The target was a DUF1905 domain-containing protein from Cytophagales.

Target sequence: MITFTSTLQKFQKKGEKSGWTYIEISAANANKLKPGTKVSFRVRGTLDGHKIEKTSILPMGEGQFILPFNASMRKGTGKTVGEKVKVSLELDERKLQLSADLIACLEDEPAALKFFKSLPPSHQQYFSKWIDGAKTIETKTKRITVTVMACAKQMGYGEMMRAYRDGVIQ

Starting nanobody (VHH), numbered sequentially along the chain: QVQLQESGGGLVQAGGSLRLSCAVSGITVSDAFMYWYRQAPGKQRELVAIITPDGRINYADSAKGRFTISRDNTKNTVYLQMDNLKPEDTAVYYCNAFFDYFEYWGQGTQVTVSS

This is the structural model for those sequences.
């Protein structure tokens, strides 16, 4: 666990998406988190008490990293560019788990399972996270049903979400 | 779907040059953190070059002065110009994008530098 205070910074604005807010992670601190790595890796901890987990930090060269500061972190901390944030981080190598209920339902639909397993693991996680974000069993069941239907039609997560929004899939 | 497709690899003699291309679809390259990584047989994958959304560029020490990352926003393509190639530059080179909290990888392109 490393702890430090950082001032929120922003990359130069060229448009809405190019104006990323971020937290700098020094080479010394990145090395304490995961010695010798020069690729992105995941961390967990807190930003001013706001919990984060399985969150990627990105290499910037010369052993330095950044933690992109997203909308959830802005809402959870109430902080913006130029303000200070207390950062506590540790390495998070925990495996990303898939919804057991989704896997069980996919196993009953061979075409859907085949398509789902053909996706990169990160894309599989999009479906699983959406399903596990449901607050009621009724919503969770609906999300599983929609996911299995989408996978049977060889639809990725983004395509499924557009179809769901547009009423094309339940 | 976000897809990254590398091209431009091949066999080249030491001292020669290659230009790698990474054609990107599904995201805009100027909105993403774009990376080149490489992995030689039996070695860890390592950073080669970065271009950030706002155009900031950085290189690994092994690439400085010889390699140039660039992007063409009209073609939605990222390039790695590799000059004065050495046998130790032999590796599979990977294009990588980080956008909206997802990391995307290309399939890689082989670069082989003979002495």
């Amino acid at each position: 666990m490393i702890t430090f205070t950082s001032t929120l910074q922003k990359f130069q604005k060229k448009g809405e998406k190019s104006g990323w807010t971020y937290i700098e992670i020094s080479a010394a601190n990145a090395n304490k988190l995961k010695p010798g790595t020069k690729v992105s890796f995941r961390v967990r901890g807190t930003l001013d008490g706001h919990k984060i987990e399985k969150t990627s930090i990105l290499p910037m060269g010369e052993g330095q990293f950044i933690l992109p500061f997203n909308a959830s972190m802005r809402k959870g901390t109430g902080k913006t560019v130029g303000e200070k944030v207390k950062v506590s981080l540790e390495l998070d190598e925990r495996k990303l788990q898939l919804s057991a209920d989704l896997i069980a339902c996919l196993e009953d639909e061979p075409a859907a399972l085949k398509f789902f397993k053909s996706l990169p693991p990160s894309h599989q996680q999009y479906f699983s996270k959406w399903i596990d974000g449901a607050k009621t069993i009724e919503t969770k069941t609906k999300r599983i049903t929609v996911t299995v239907m989408a996978c049977a039609k060889q639809m990725g997560y983004g395509e499924m979400m557009r179809a769901y929004r547009d009423g094309v899939i339940q | 779907q976000v897809q990254l497709q590398e091209s431009g690899g091949g066999l080249v003699q030491a001292g020669g040059s290659l230009r790698l291309s990474c054609a990107v679809s599904g995201i805009t390259v100027s909105d993403a953190f774009m990376y080149w990584y490489r992995q030689a047989p039996g070695k860890q994958r390592e950073l080669v070059a970065i271009i950030t959304p706002d155009g900031r560029i950085n290189y690994a020490d092994s690439a400085k002065g010889r390699f140039t990352i660039s992007r063409d926003n009209t073609k939605n393509t990222v390039y790695l110009q590799m000059d004065n190639l050495k046998p130790e530059d032999t590796a599979v080179y990977y294009c990588n994008a980080f956008f909206d909290y997802f990391e995307y990888w290309g399939q890689g392109t082989q670069v082989t530098v003979s002495s």

All structures and binding effects described here were computed, and none was measured in an experiment.

Step 1 was Y35E, and its predicted effect on binding, judged against the starting design, was a large reduction. The binder's Tyr35, in CDR1, had rested on target Pro59 and hydrogen-bonded to its backbone. With glutamate, the complex could not be placed reliably, perhaps because a charge was costly to bury beside the nonpolar proline.

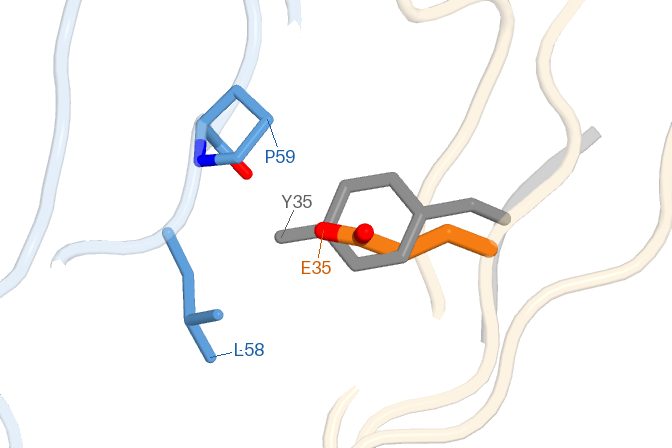
Y35E near target Leu58 and Pro59, with the old side chain in gray, the new one in orange and target residues in blue. Only one of the repeated predictions is pictured each time, with dashes for its possible hydrogen bonds; the description keeps to bonds found in a majority of the models.

Step 2 applied Y35S + P53T + Y101F, and predicted binding strengthened. The binder's Ser35 gave up the Pro59 contacts, but its framework Leu47 now reached target Pro59 and Met60, and its Phe33 also met Met60. In CDR2, Thr53 only grazed the target where proline had leaned on target Trp20. In CDR3, Phe101 kept target Pro68 and Asn70 and added Phe69. Closer nonpolar packing may explain the gain, though no single edit could be credited. This became the incumbent.

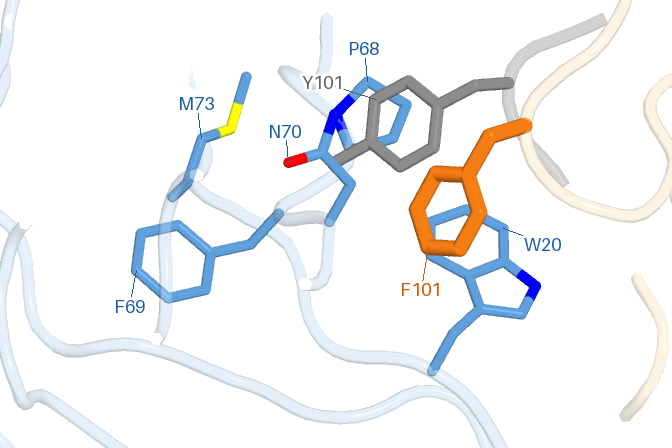
Y101F among target Trp20, Pro68, Phe69, Asn70 and Met73.

With S30T + R56H + F101I in step 3, the binder was predicted to grip worse than the incumbent. Binder position 30 stayed out of contact, and His56 met target Phe11 as arginine had. Ile101, however, left the target's Pro68, Phe69 and Asn70 for Lys129. The binder shifted, its Phe33 trading target Phe11 and Met60 for Leu58 and Pro68. Losing the ring at 101 was a plausible but unisolated cause.

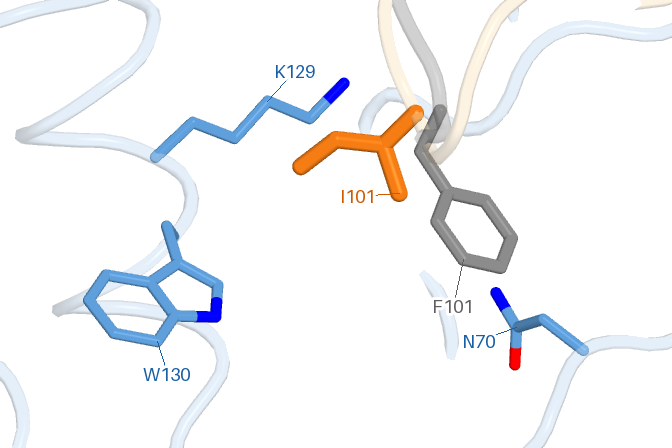
F101I with target Asn70, Lys129 and Trp130, the old binder laid onto the new pose.

The computed effect of E103Q in step 4 was neutral, so the incumbent stayed. Like glutamate, the binder's Gln103 in CDR3 hydrogen-bonded to target Ser40 and lay against Leu58, and its backbone added a bond to target His123. The site appeared to need a polar group at this reach more than a charge.

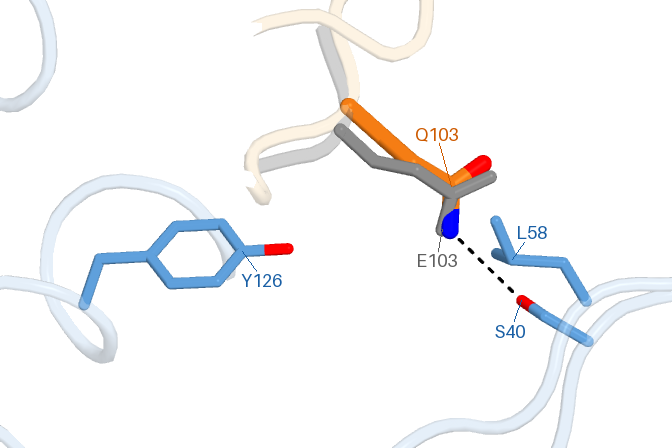
E103Q beside target Ser40, Leu58 and Tyr126.

When D100F was applied in step 5, predicted binding weakened sharply. The binder's Asp100, in CDR3, had formed a salt bridge with Arg165 on a target helix, and the variant yielded no dependable binding arrangement. A bulky, nonpolar ring probably fitted badly in this charged spot.

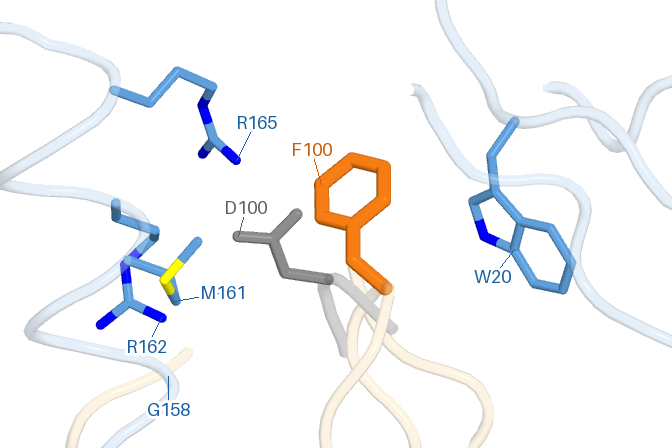
D100F near target Trp20, Met161, Arg162 and Arg165, the variant laid onto the earlier design's pose.

With E103Y in step 6, the modelled grip was far worse. The binder's Tyr103 still lay on target Leu58, and its backbone bonded to target His123 and Tyr126. But the hydrogen bond to target Ser40 was gone, and binder Tyr37 lost target Val39. Since glutamine had been tolerated, the ring's bulk and the missing bond were likelier causes than the lost charge.

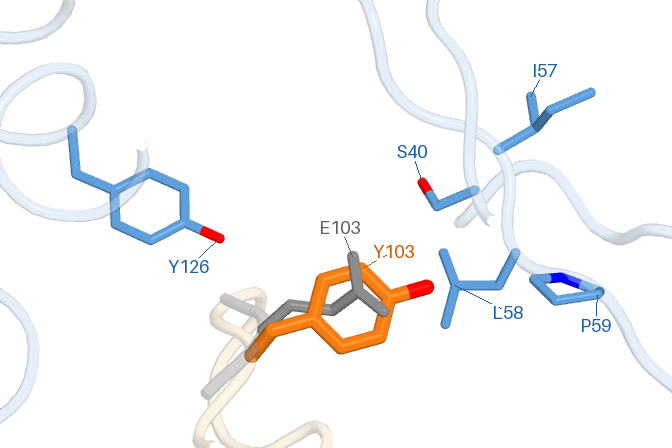
E103Y among target Ser40, Leu58, Pro59 and Tyr126.

Step 7, G26Q, had a neutral effect on predicted binding and was not kept. The binder's Gly26, in CDR1, had only brushed target Arg162, and glutamine found no lasting partner, as might be expected at the margin of the interface.

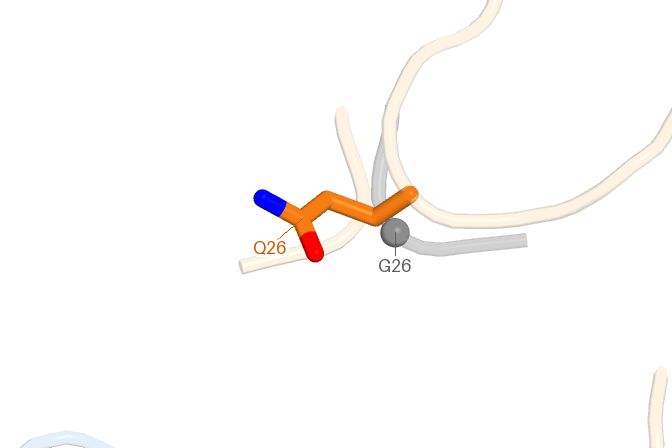
G26Q, with no target residue close enough to be drawn.

Step 8 applied F99Y + D100N + F102V, all in CDR3, and predicted binding strengthened. The binder's Tyr99 touched target Arg162 more lightly than phenylalanine had. Asn100 replaced the salt bridge with hydrogen bonds to target Arg165 and the backbone of Gly158. Val102 kept target Tyr126 and Tyr157 but let go of His123. A smaller branched side chain may have seated the loop better against these helices, although the edits could not be separated. This became the incumbent.

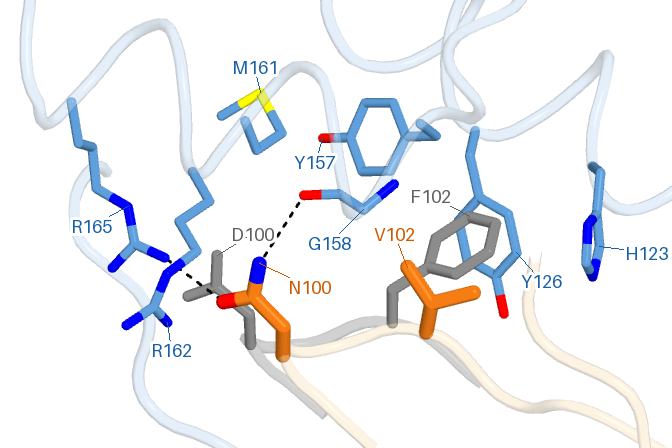
F102V and D100N with target His123, Tyr126, Tyr157, Gly158, Arg162 and Arg165.

With T53L + N100D + E103D in step 9, the binder was predicted to grip far worse. Its Leu53 gained packing on target Phe11 and Trp20, but Asp100 lost asparagine's hydrogen bonds and merely skimmed Trp20. The binder's Asp103, one carbon shorter than glutamate, no longer bonded to target Ser40, His123 or Tyr126. Binder Arg56 also lost target Phe11, and binder Phe98 lost Trp20. The shortening at 103 may have unseated CDR3, but the blame could not be assigned to one edit.

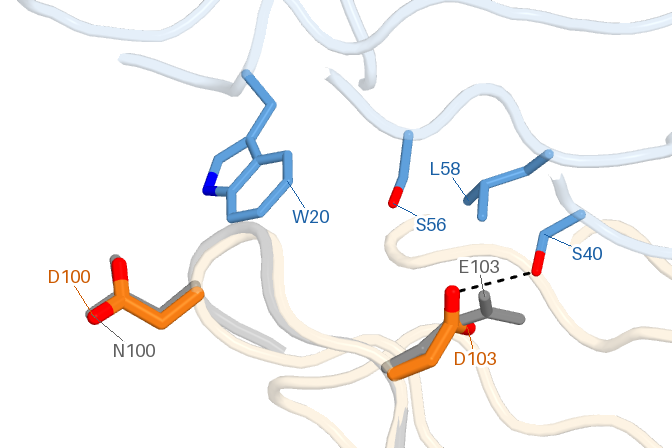
E103D and N100D with target Trp20, Ser40, Ser56 and Leu58, the old binder laid onto the new pose.

The predicted effect of Y99R in step 10 was a large reduction in binding. The binder's Tyr99 had only brushed target Arg162, yet arginine, which found no stable contact, moved the pose and detached binder Glu103 and Tyr104 from target His123. Repulsion from the target's nearby Arg162 and Lys17 was a reasonable explanation.

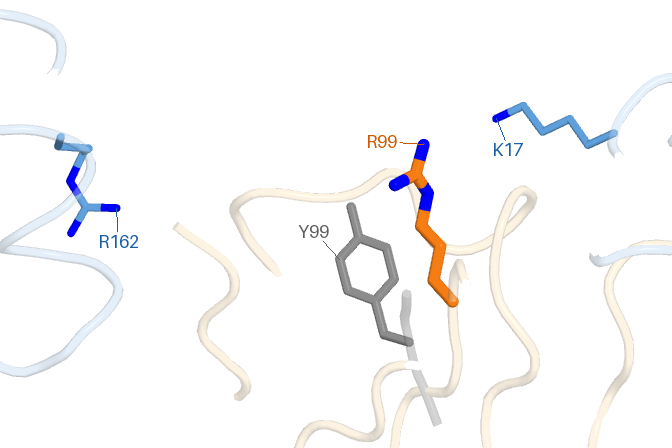
Y99R near target Lys17 and Arg162.

When V102I was applied in step 11, modelled binding strengthened, and the variant became the incumbent. The binder's Ile102 packed against the same target residues as valine, Tyr126 and Tyr157. With no new partner to explain the gain, the extra carbon presumably filled the space by those rings more snugly.

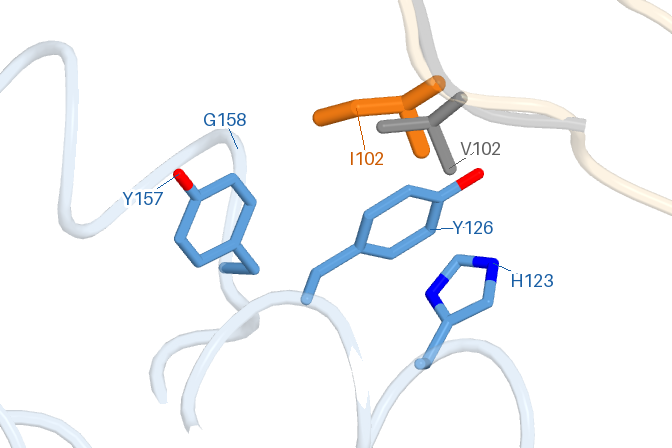
V102I beside target His123, Tyr126, Tyr157 and Gly158.

With S35Y in step 12, the computed grip was far worse. The restored binder Tyr35 regained its packing and hydrogen bond with target Pro59. However, binder Leu47 lost target Pro59 and Met60, and the backbone of binder Glu103 lost its bond to target Tyr126. The large ring seemed to hold the surfaces apart, costing more than its own contacts returned. This single edit showed that serine was favored here in the incumbent, despite making no lasting contact itself.

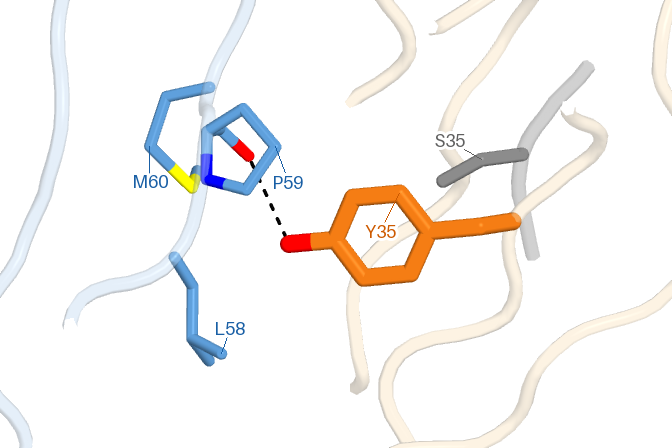
S35Y against target Leu58, Pro59 and Met60.

Step 13 was N58F, and its predicted effect was a reduction in binding. The binder's Asn58, in CDR2, had hydrogen-bonded to the backbone of target Met60. Phenylalanine packed against that residue instead, which apparently did not make up for leaving the backbone group without its partner.

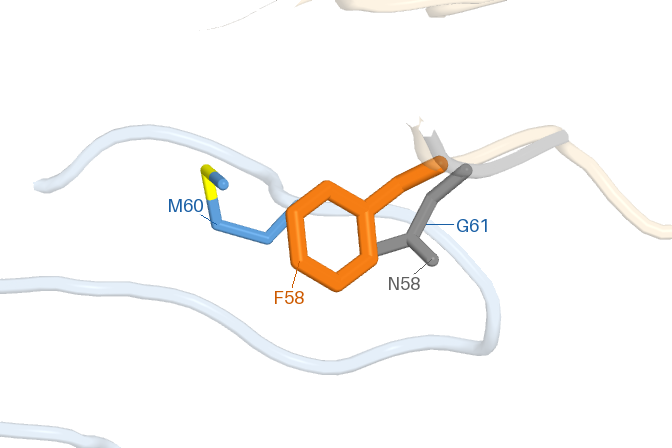
N58F beside target Met60 and Gly61.

Step 14 applied D54E + R56K + I102N, and predicted binding weakened. In the binder's CDR2, the longer Glu54 packed on target Phe11 and Gln12 and bonded to the Gln12 backbone, whereas Lys56 lost arginine's contact with Phe11. In CDR3, Asn102 let go of target Tyr126 and Tyr157, and the backbone bonds from binder Glu103 to target His123 and Tyr126 disappeared. These losses seemed to outweigh the new contacts, though each edit's share was unknown.

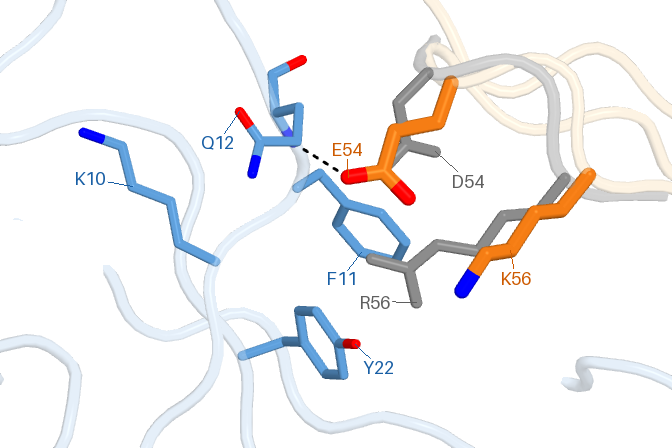
D54E and R56K with target Lys10, Phe11, Gln12 and Tyr22.

With T52M + F98V + Y104I in step 15, the binder was predicted to grip far worse, and no trustworthy complex emerged. All the replaced binder residues had been in contact with the target: Thr52 in CDR2 with Phe11, Phe98 in CDR3 with Trp20, Leu58 and Pro68, and Tyr104 with His123. Removing the aromatic rings probably stripped away important packing, but the longer methionine could also have interfered.

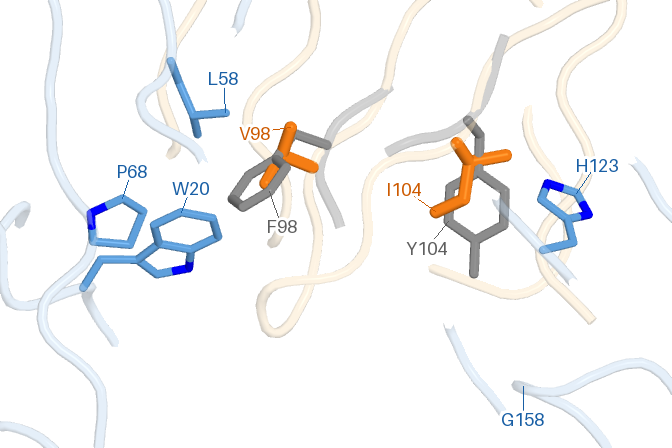
F98V and Y104I with target Trp20, Leu58, Pro68 and His123.

The computed effect of I102R in step 16 was a reduction in binding. The binder's Arg102 did not hold target Tyr126 and Tyr157. Its neighbors suffered too, as Glu103 lost its backbone bonds and Tyr104 slipped off target His123. Together with the asparagine result, this suggested that a nonpolar residue at 102 anchors the adjoining stretch of CDR3.

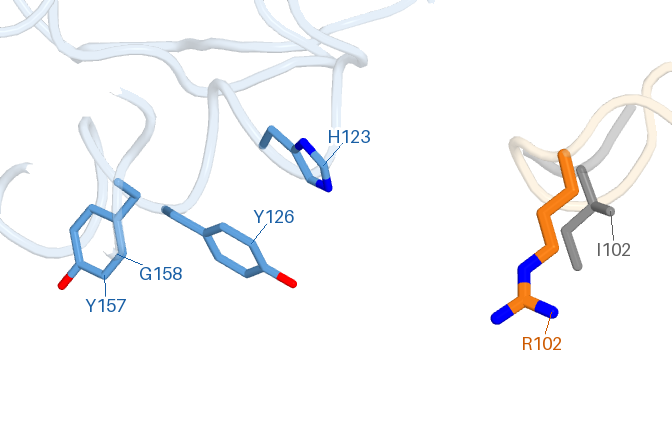
I102R beside target His123, Tyr126, Tyr157 and Gly158.

When N100D was applied alone in step 17, predicted binding strengthened, and the variant became the incumbent. The binder's Asn100 had by then no lasting target contact, whereas aspartate formed salt bridges with target Arg162 and Arg165, a natural match of charges. The same edit had been part of the loss in step 9, which suggested that its companions there, or the earlier background, had kept it from these arginines.

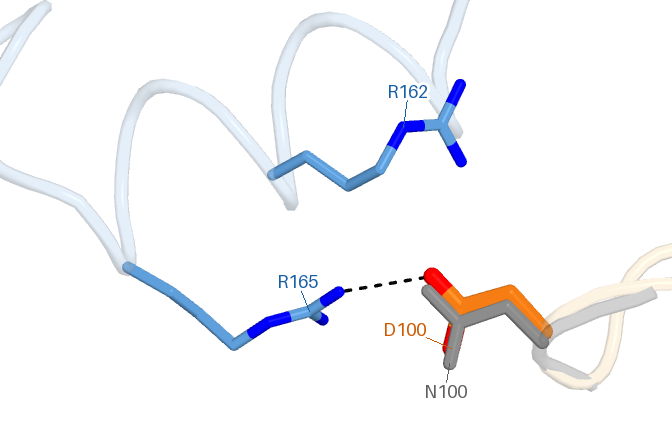
N100D facing target Arg162 and Arg165.

With F98D in step 18, the modelled grip was far worse, and the binder found no reliable placement. Its Phe98 had covered the nonpolar patch of target Trp20, Leu58 and Pro68. A short, charged aspartate presumably could neither fill that space nor be buried there cheaply. The incumbent stayed.

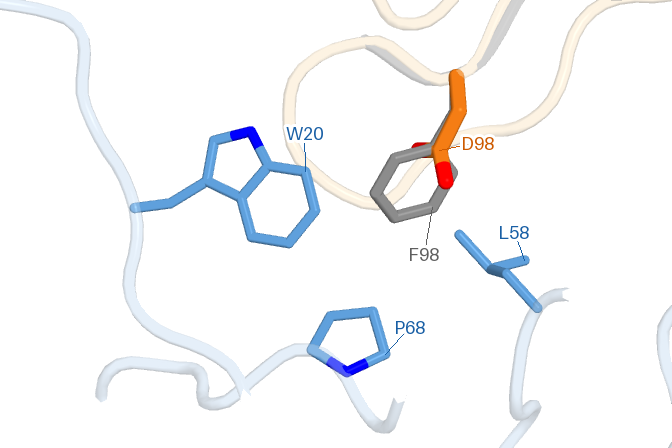
F98D near target Trp20, Leu58 and Pro68, the variant laid onto the earlier design's pose.

The best design overall came from step 17. It carried Y35S + P53T + F99Y + Y101F + F102I relative to the start, with Asp100 restored. It was predicted to bind far better than the starting nanobody, with a confidently modelled interface.

Final sequence: QVQLQESGGGLVQAGGSLRLSCAVSGITVSDAFMSWYRQAPGKQRELVAIITTDGRINYADSAKGRFTISRDNTKNTVYLQMDNLKPEDTAVYYCNAFYDFIEYWGQGTQVTVSS

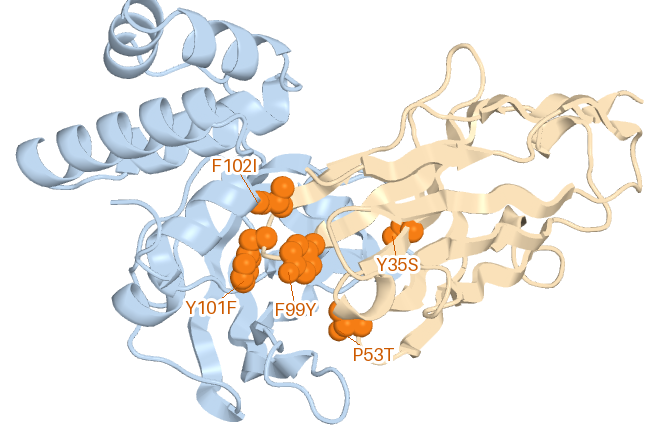
The whole final complex, with the target in pale blue, the binder in pale orange and the side chains that differ from the start as orange spheres.

The predictions favored a binder that covered the target's nonpolar strand surface and held the neighboring helices through CDR3. On the binder, that meant an aromatic Phe98 over target Trp20, Leu58 and Pro68, and probably another ring at 101 by target Pro68, Phe69 and Asn70. Binder position 102 did best with a branched nonpolar side chain against target Tyr126 and Tyr157, isoleucine beating valine. A small serine at binder position 35 appeared to let Leu47 reach target Pro59 and Met60. The binder's Phe33, Thr52 and Arg56 covered target Phe11, and its Tyr104 met target His123, though none was tested alone.

Among the binder's polar residues, the predictions favored Asp100 facing target Arg162 and Arg165, glutamate or glutamine at 103 to reach target Ser40, and Asn58 to bond with the target's Met60 backbone. They disfavored tyrosine or glutamate at binder position 35, aromatic rings at 58, 100 or 103, aspartate at 98, arginine at 99, and charged or polar residues at 102. An edit's own new contacts were a poor guide to predicted binding when they came at the expense of contacts elsewhere.